The target is a bacterial threonine ammonia-lyase: MISVAELEKKQFKNPVSLQDIEEASHLIHKVGRTTPLLQSMFLSRNVCHGDVYLKLENMQLTGSFKFRGAFNKINHLTSIQKKRGVITASAGNHAQGVALTAHLLGIDAVVVMPHGAPLSKQEATAGYGAKVILHGDNFDEAHQYMEQEAAKKGYTIVDPYDDADVIAGQGTIGLEILDQL

The starting binder is a nanobody: EVQLVESGGGLVQPGGSLRLSCAASGRTSITNLMAWFRQAPGQEREFVAGISRSGILILYADSVRGRFTNSRDNSKNTLYLQMNSLRAEDTAVYYCAAGRILWFGRPIPPDEMDYWGQGTLVTVSS

This is the structural model for those sequences.
Amino acid sequence: MISVAELEKKQFKNPVSLQDIEEASHLIHKVGRTTPLLQSMFLSRNVCHGDVYLKLENMQLTGSFKFRGAFNKINHLTSIQKKRGVITASAGNHAQGVALTAHLLGIDAVVVMPHGAPLSKQEATAGYGAKVILHGDNFDEAHQYMEQEAAKKGYTIVDPYDDADVIAGQGTIGLEILDQL
Amino acid sequence: EVQLVESGGGLVQPGGSLRLSCAASGRTSITNLMAWFRQAPGQEREFVAGISRSGILILYADSVRGRFTNSRDNSKNTLYLQMNSLRAEDTAVYYCAAGRILWFGRPIPPDEMDYWGQGTLVTVSS
Repeated sequence: MISVAELEKKQFKNPVSLQDIEEASHLIHKVGRTTPLLQSMFLSRNVCHGDVYLKLENMQLTGSFKFRGAFNKINHLTSIQKKRGVITASAGNHAQGVALTAHLLGIDAVVVMPHGAPLSKQEATAGYGAKVILHGDNFDEAHQYMEQEAAKKGYTIVDPYDDADVIAGQGTIGLEILDQL
Repeated sequence: EVQLVESGGGLVQPGGSLRLSCAASGRTSITNLMAWFRQAPGQEREFVAGISRSGILILYADSVRGRFTNSRDNSKNTLYLQMNSLRAEDTAVYYCAAGRILWFGRPIPPDEMDYWGQGTLVTVSS
């Protein structure tokens, strides 16, 4: 018979605590922006029968909330990992978050993109200081190349999801909303 | 699958000007960076200037900054290097290169470029 205590140990625990998010908030607010929370009169009147508020993450560094997650993750790397550098496969907002974070922290960043990645994304990411490598005809091929480069060169892979530090960083949006209401 | 052909080299006096061209053909969409390198006799190939496909990101070696202008015409798939105030130390074979690596603020080492032209000789001599 499984005891109640054993059942509680088997329950999937939230990999990210409120304390993790609060710690991420202190770190992120040293460099990032506390974005506005603004009421939309248009949406409140024309779409909903209630008050609609917008959290304007389009005003965050790099133009998206992805900076928060990347910044928190990369700050938690060991000194050796930071010295060796970071790598990701992304043609989107995560890539720009990684690139800017690495620049701010003096860390080498490599971003692998498929050949079809939008030109503007390639150049924005490179403009933040990351080394952008085009490889493959699709995301899976770019990702496989990224894994090979990480193993070969000793880079730390920074994924856009399924990472507690990334989740905690992006969770700081919630703390800001609570404070701003 | 990317082919690069340089032109415009020649003999010029110190203080003079030349304009190099590099016509690119083939599957150019697999690259973003185009660059000029040069090699003087007995020297290793060195970075001169780089430009992204849109032309927004431009980088120069310190030795040529302010004297050379790197530009491109995407309708013709052509890269240009306008070289002004030429000096004897600018004498070299100039190479056009293209690559899949885009790295703003840092010269790309020659061994990380994927495609090369044949080169065009520039001689600066009185």

The site pairs a target helix, bearing Leu119, Gln122, Glu123, Ala126 and Gly127, with a strand running from Lys131 to His135. The nanobody reaches it with three loops, CDR1 to CDR3. Numbering is sequential along each chain and follows no antibody scheme.

Every structure and binding outcome here is computed, and none comes from experiment. Each round mutates the baseline, the best design so far.

## Round 1: Ser54 to Arg

Ser54 in CDR2 hydrogen-bonds to target Glu123 through both backbone and side chain. What's the verdict on arginine here?

Prediction: Unfavorable, with much weaker binding. No reliable binding pose emerges. Although arginine complements glutamate's charge, it is probably too long to replace serine's close hydrogen bonding.

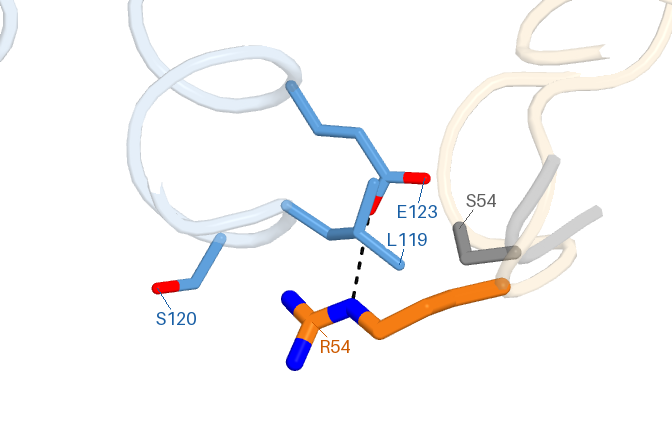
Ser54 to Arg, with the old side chain gray, the new one orange, and target Leu119, Ser120 and Glu123 blue. Each close-up shows one of several predicted models, with close polar atoms joined by dashes; the description keeps to bonds found in a majority of the models.

## Round 2: Asn32 to Gln

Asn32 in CDR1 hydrogen-bonds to target Gln122. Is glutamine expected to strengthen or weaken binding?

Prediction: It weakens binding. Gln32 bonds to target Gln122 and Glu123 and rests against Gln122 and Leu134. These added contacts don't explain the loss, though fitting a longer side chain may carry a cost.

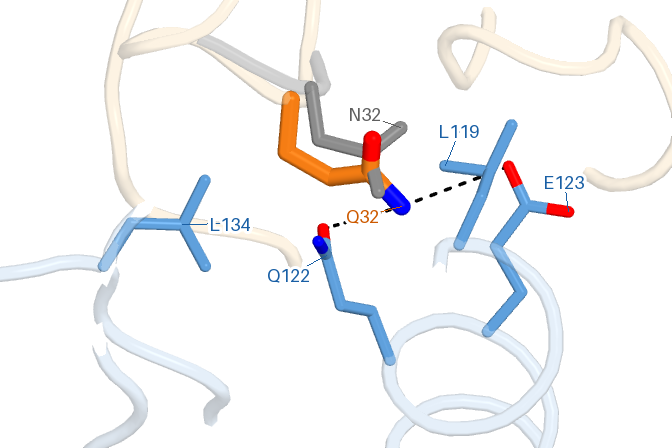
Asn32 to Gln beside target Gln122, Glu123 and Leu134.

## Round 3: Ile101 to Thr, Leu102 to Trp

In CDR3, Ile101 lies against target Lys131 and Ile133. Leu102 touches target Glu123 and Ala126 and pairs its backbone with Val132. Do these mutations help or harm binding?

Prediction: They harm it greatly. The nanobody has no convincing placement. Threonine offers less nonpolar surface and tryptophan may crowd the helix, so either could be responsible.

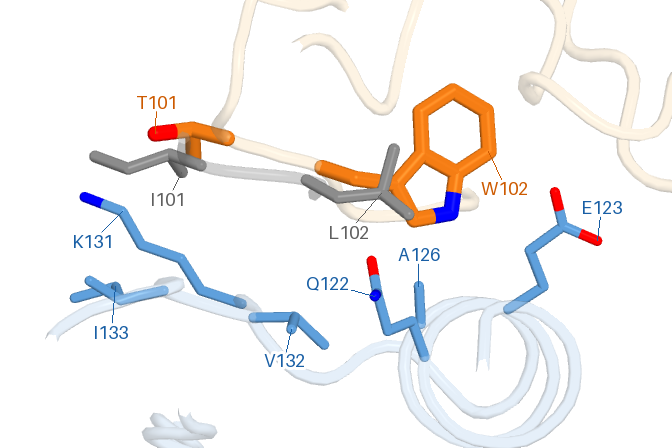
Ile101 to Thr and Leu102 to Trp near target Glu123, Ala126, Lys131 and Ile133.

## Round 4: Ser29 to Leu

Ser29 in CDR1 only grazes target His115. Does the leucine variant bind more tightly than the baseline?

Prediction: No, about as tightly. Leu29 merely brushes target His115 and Leu134, probably burying little surface. Elsewhere, CDR2 gains contacts with the helix, while binder Arg100 loses its hydrogen bond to target His135. The mutation is dropped.

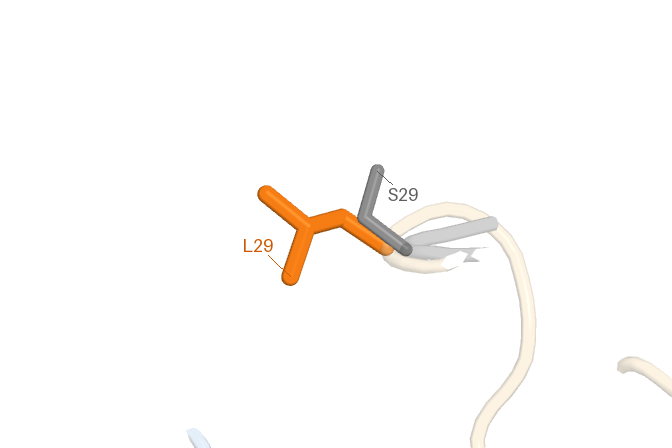
Ser29 to Leu, with no target residue close enough to draw.

## Round 5: Asn32 to Trp, Phe104 to Val

Binder Asn32 bonds to target Gln122, and Phe104 in CDR3 covers target Gly127. Does this pair make the association less stable?

Prediction: Yes, far less stable. No dependable complex forms in the model. Crowding by tryptophan and lost packing with valine are both plausible causes.

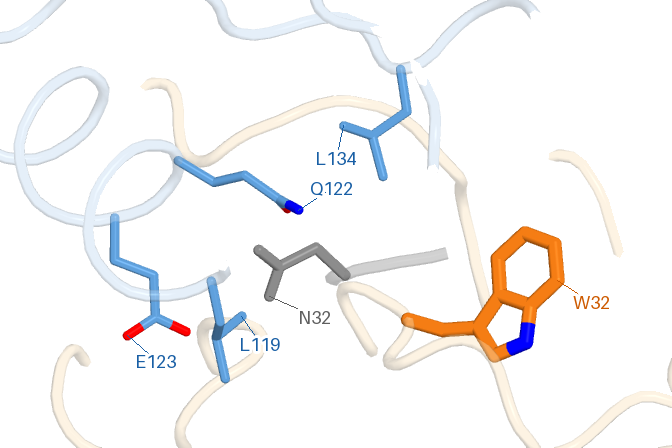
Asn32 to Trp, overlaid on the earlier pose near target Gln122, Glu123 and Leu134.

## Round 6: Ser54 to Arg, Leu102 to Arg

Both original residues contact target Glu123, and Leu102 also meets target Ala126 and Val132. Do two arginines weaken or strengthen the grip?

Prediction: They weaken it severely, leaving the pose uncertain. Arg54 alone suffices for a large loss in round 1, so the effect of Arg102 is unknown.

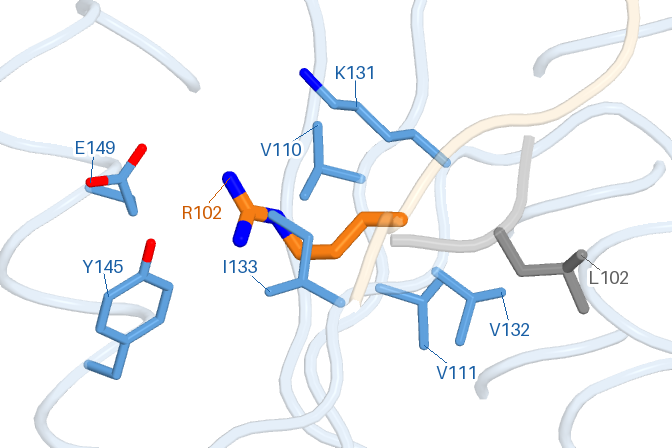
Leu102 to Arg, overlaid on the earlier pose near target Lys131, Val132, Ile133 and Glu149.

## Round 7: Leu33 to Thr

Leu33 in CDR1 makes no lasting contact with the target. What's the verdict on threonine?

Prediction: Favorable, with stronger binding. Thr33 also stays off the target, but the backbone of binder Arg53 gains a hydrogen bond to target Glu123, while binder Arg100 loses its bond to His135. The benefit is probably indirect, through how the loops settle. Thr33 joins the baseline.

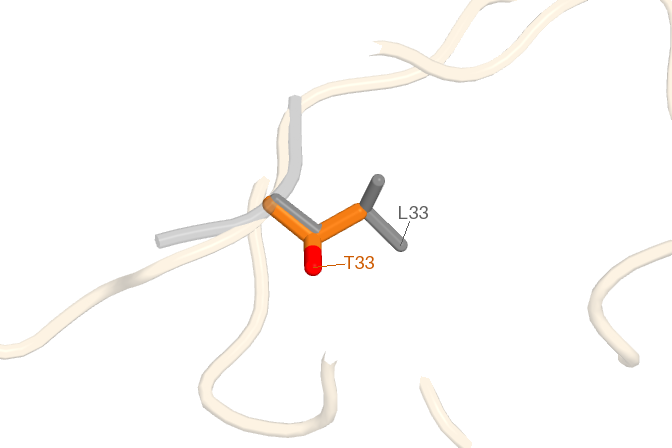
Leu33 to Thr, with no target residue within drawing range.

## Round 8: Ser29 to Asp

Binder Ser29 sits just within reach of target His115. Should aspartate strengthen or weaken binding?

Prediction: Neither; binding stays about the same. Asp29 touches His115 just as lightly, so its charge seems to find no firm partner. The baseline keeps serine.

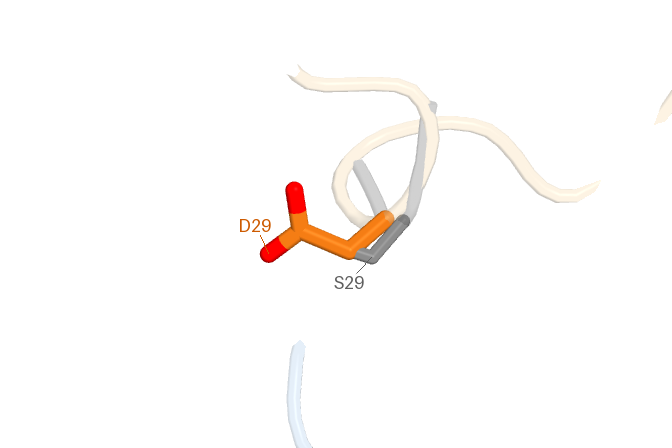
Ser29 to Asp, with no target residue near enough to show.

## Round 9: Thr31 to Val

Thr31 in CDR1 skims target Leu134. Does swapping its hydroxyl for a methyl help or harm binding?

Prediction: Neither, really. Val31 remains peripheral. Binder Arg100 regains its bond to target His135, perhaps offsetting the packing that binder Asn32 and Ile101 lose against the strand. The baseline is unchanged.

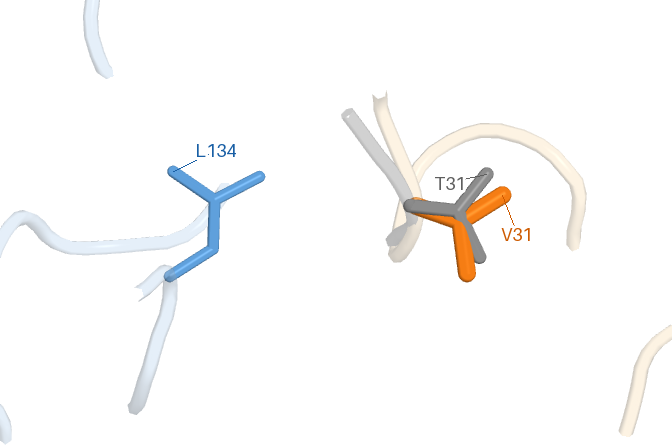
Thr31 to Val beside target Leu134.

## Round 10: Ser52 to Arg, Ile101 to Ser

Ser52 in CDR2 touches and hydrogen-bonds to target Glu123, while binder Ile101 rests on the strand. Does this variant bind more tightly than the baseline?

Prediction: No, much less tightly, and without a credible pose. Arginine may crowd Glu123 and serine may give up strand packing, but their effects cannot be separated.

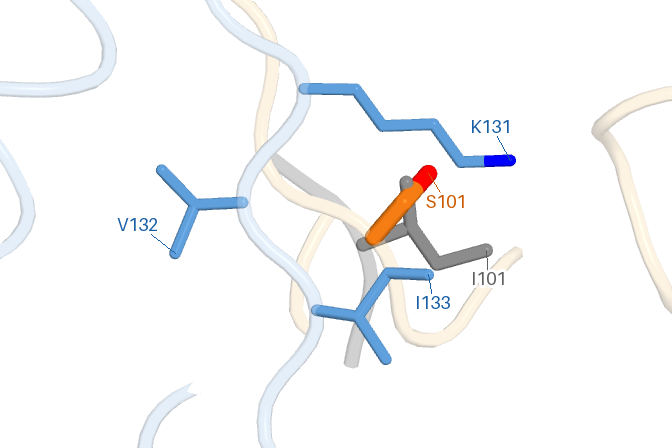
Ile101 to Ser beside target Lys131, Val132 and Ile133.

## Round 11: Trp103 to Glu

Trp103 in CDR3 leans on target Lys131 and hydrogen-bonds to the backbone of target Gly129. Does glutamate make the association less stable?

Prediction: No, stability is about the same. Glu103 keeps the Lys131 packing and adds a salt bridge to it. This may compensate for losing the Gly129 bond and some CDR2 contacts with the helix. The baseline retains tryptophan.

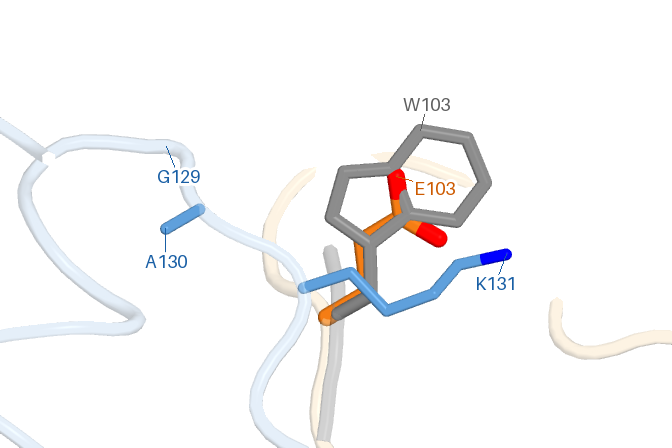
Trp103 to Glu beside target Gly129, Ala130 and Lys131.

## Round 12: Leu57 to Val

Leu57 in CDR2 spans target Glu123, Ala126 and Gly127. Does valine weaken or strengthen the grip?

Prediction: It weakens it sharply. No trustworthy pose remains. Valine is also nonpolar, but may be too short to reach this shallow face of the helix.

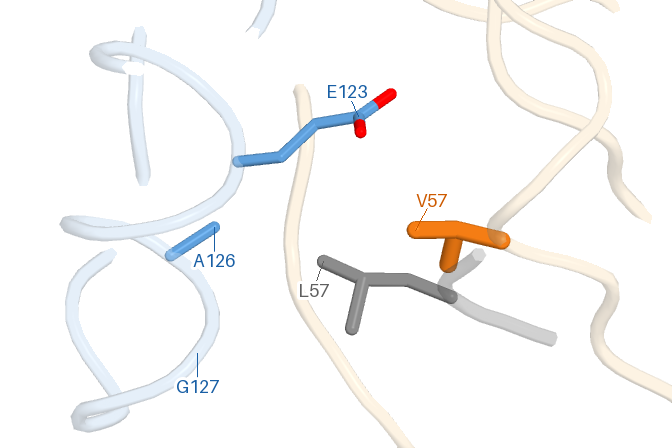
Leu57 to Val facing target Glu123, Ala126 and Gly127.

## Round 13: Ser54 to Lys, Leu102 to Phe

Binder Ser54 bonds to target Glu123, and binder Leu102 bridges helix and strand. What's the verdict on enlarging both?

Prediction: Unfavorable, with far weaker binding. The bound arrangement is unresolved. Either side chain could be too bulky for its place beside the helix.

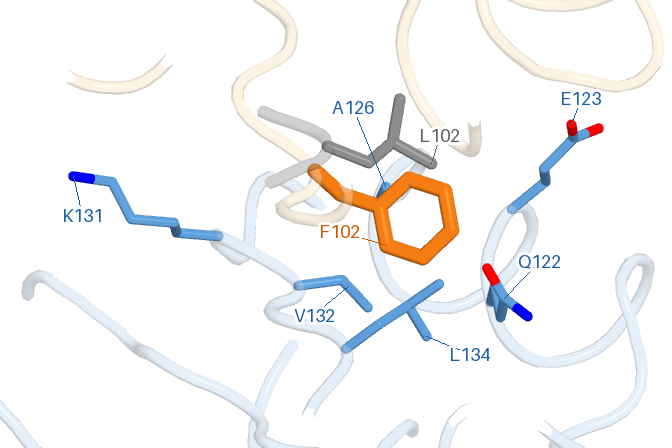
Leu102 to Phe, overlaid on the earlier pose near target Glu123, Ala126 and Val132.

## Round 14: Ile101 to Leu

Binder Ile101 contacts target Lys131 and Ile133. Is its isomer leucine expected to strengthen or weaken binding?

Prediction: It weakens binding greatly, with no well-defined pose. Since size is conserved, shape probably matters. Isoleucine branches next to the backbone, which may support the extended conformation needed for strand pairing.

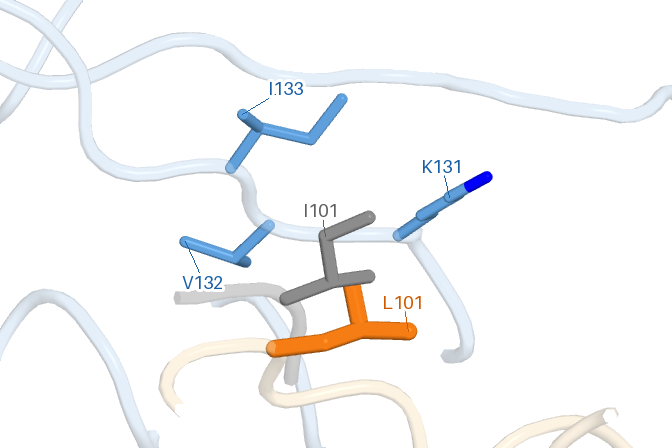
Ile101 to Leu beside target Lys131, Val132 and Ile133.

## Round 15: Leu102 to Pro

Binder Leu102 nestles against the helix and hydrogen-bonds, backbone to backbone, with target Val132. Does proline help or harm binding?

Prediction: It harms it severely. The nanobody cannot be placed reliably. Proline lacks a backbone NH and restricts the chain, which likely disrupts pairing with the strand.

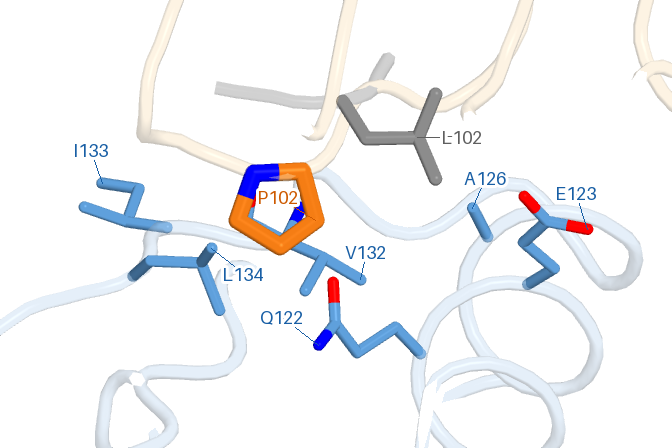
Leu102 to Pro, overlaid on the earlier pose near target Ala126, Val132 and Leu134.

## Round 16: Ser54 to Lys

Binder Ser54 holds target Glu123 with its hydroxyl and backbone. With lysine as the only change, is binding tighter than the baseline's?

Prediction: No, far looser, and the pose is undetermined. As with arginine, positive charge apparently cannot replace serine's compact fit.

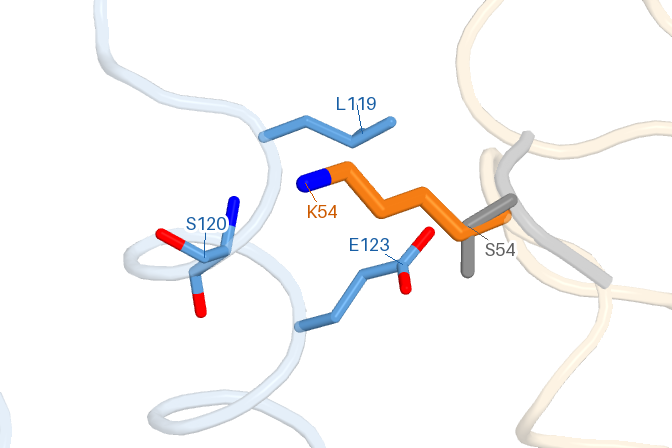
Ser54 to Lys, overlaid on the earlier pose near target Leu119, Ser120 and Glu123.

## Round 17: Ile30 to Val, Leu57 to Tyr

Ile30 in CDR1 touches target His115, and binder Leu57 covers target Glu123, Ala126 and Gly127. Does this pair destabilize the association?

Prediction: No, stability is similar. Val30 loses steady contact, and Tyr57 touches only Glu123. Binder Phe104 gains packing against Ala126, while Arg100 and Ile101 give up some strand contacts. Tyrosine may preserve the reach that valine lacks at position 57. Neither mutation is kept.

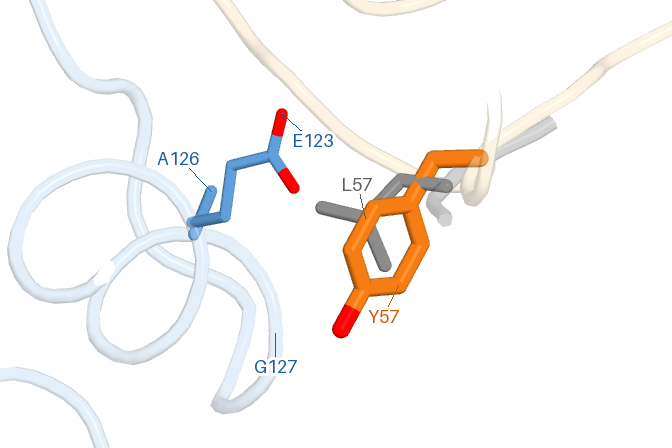
Leu57 to Tyr facing target Glu123, Ala126 and Gly127.

## Round 18: Ser29 to Asp, Thr31 to Val

Binder Ser29 and Thr31 lightly touch target His115 and Leu134, respectively. Does combining the mutations of rounds 8 and 9 weaken or strengthen the grip?

Prediction: It strengthens it, and both enter the baseline. Neither new residue holds the target steadily. Binder Asn32 trades packing against target Leu134 for a hydrogen bond to Glu123, while binder Arg100 gains packing against Leu134 and a bond to His135. Each mutation is neutral alone, so together they may reposition CDR1.

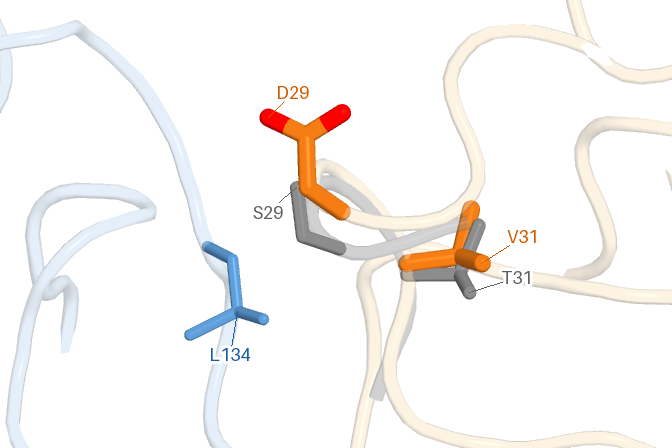
Ser29 to Asp and Thr31 to Val near target Leu134.

## What the target wants

The best design carries Ser29 to Asp, Thr31 to Val and Leu33 to Thr: EVQLVESGGGLVQPGGSLRLSCAASGRTDIVNTMAWFRQAPGQEREFVAGISRSGILILYADSVRGRFTNSRDNSKNTLYLQMNSLRAEDTAVYYCAAGRILWFGRPIPPDEMDYWGQGTLVTVSS

It is predicted to bind far better than the start, with moderate confidence in the modelled interface.

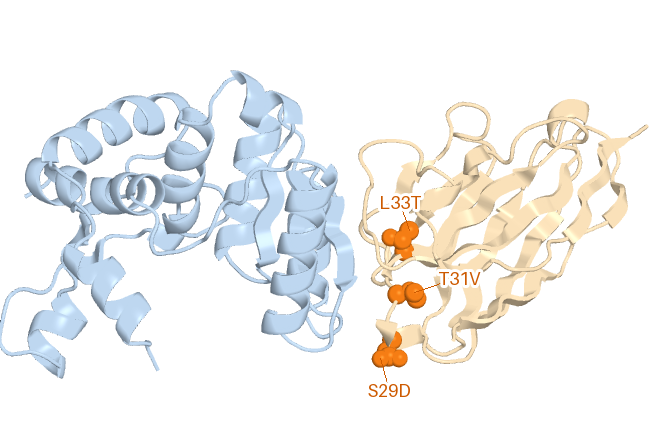
The final complex, with the target pale blue, the binder pale orange and the mutated side chains as orange spheres.

On the helix, the predictions favor small polar binder residues: Ser52 and Ser54 around target Glu123, and Asn32 bonding to both Gln122 and Glu123. Binder position 57 appears to need at least leucine's reach.

Along the strand, they favor backbone pairing from binder Arg100 and Leu102 to target Leu134 and Val132, with the leucine side chain tucked between helix and strand. Isoleucine is preferred at binder position 101, although its direct contacts fade in the final model. Target Lys131 forms a salt bridge with binder Glu112 and accepts either tryptophan or glutamate at position 103.

The predictions argue against long cationic residues at binder position 54, valine at 57, leucine at 101, proline at 102 and a longer side chain at 32. They favor preserving this core and adjusting CDR1 residues that hardly meet the target, where the computed gains arise.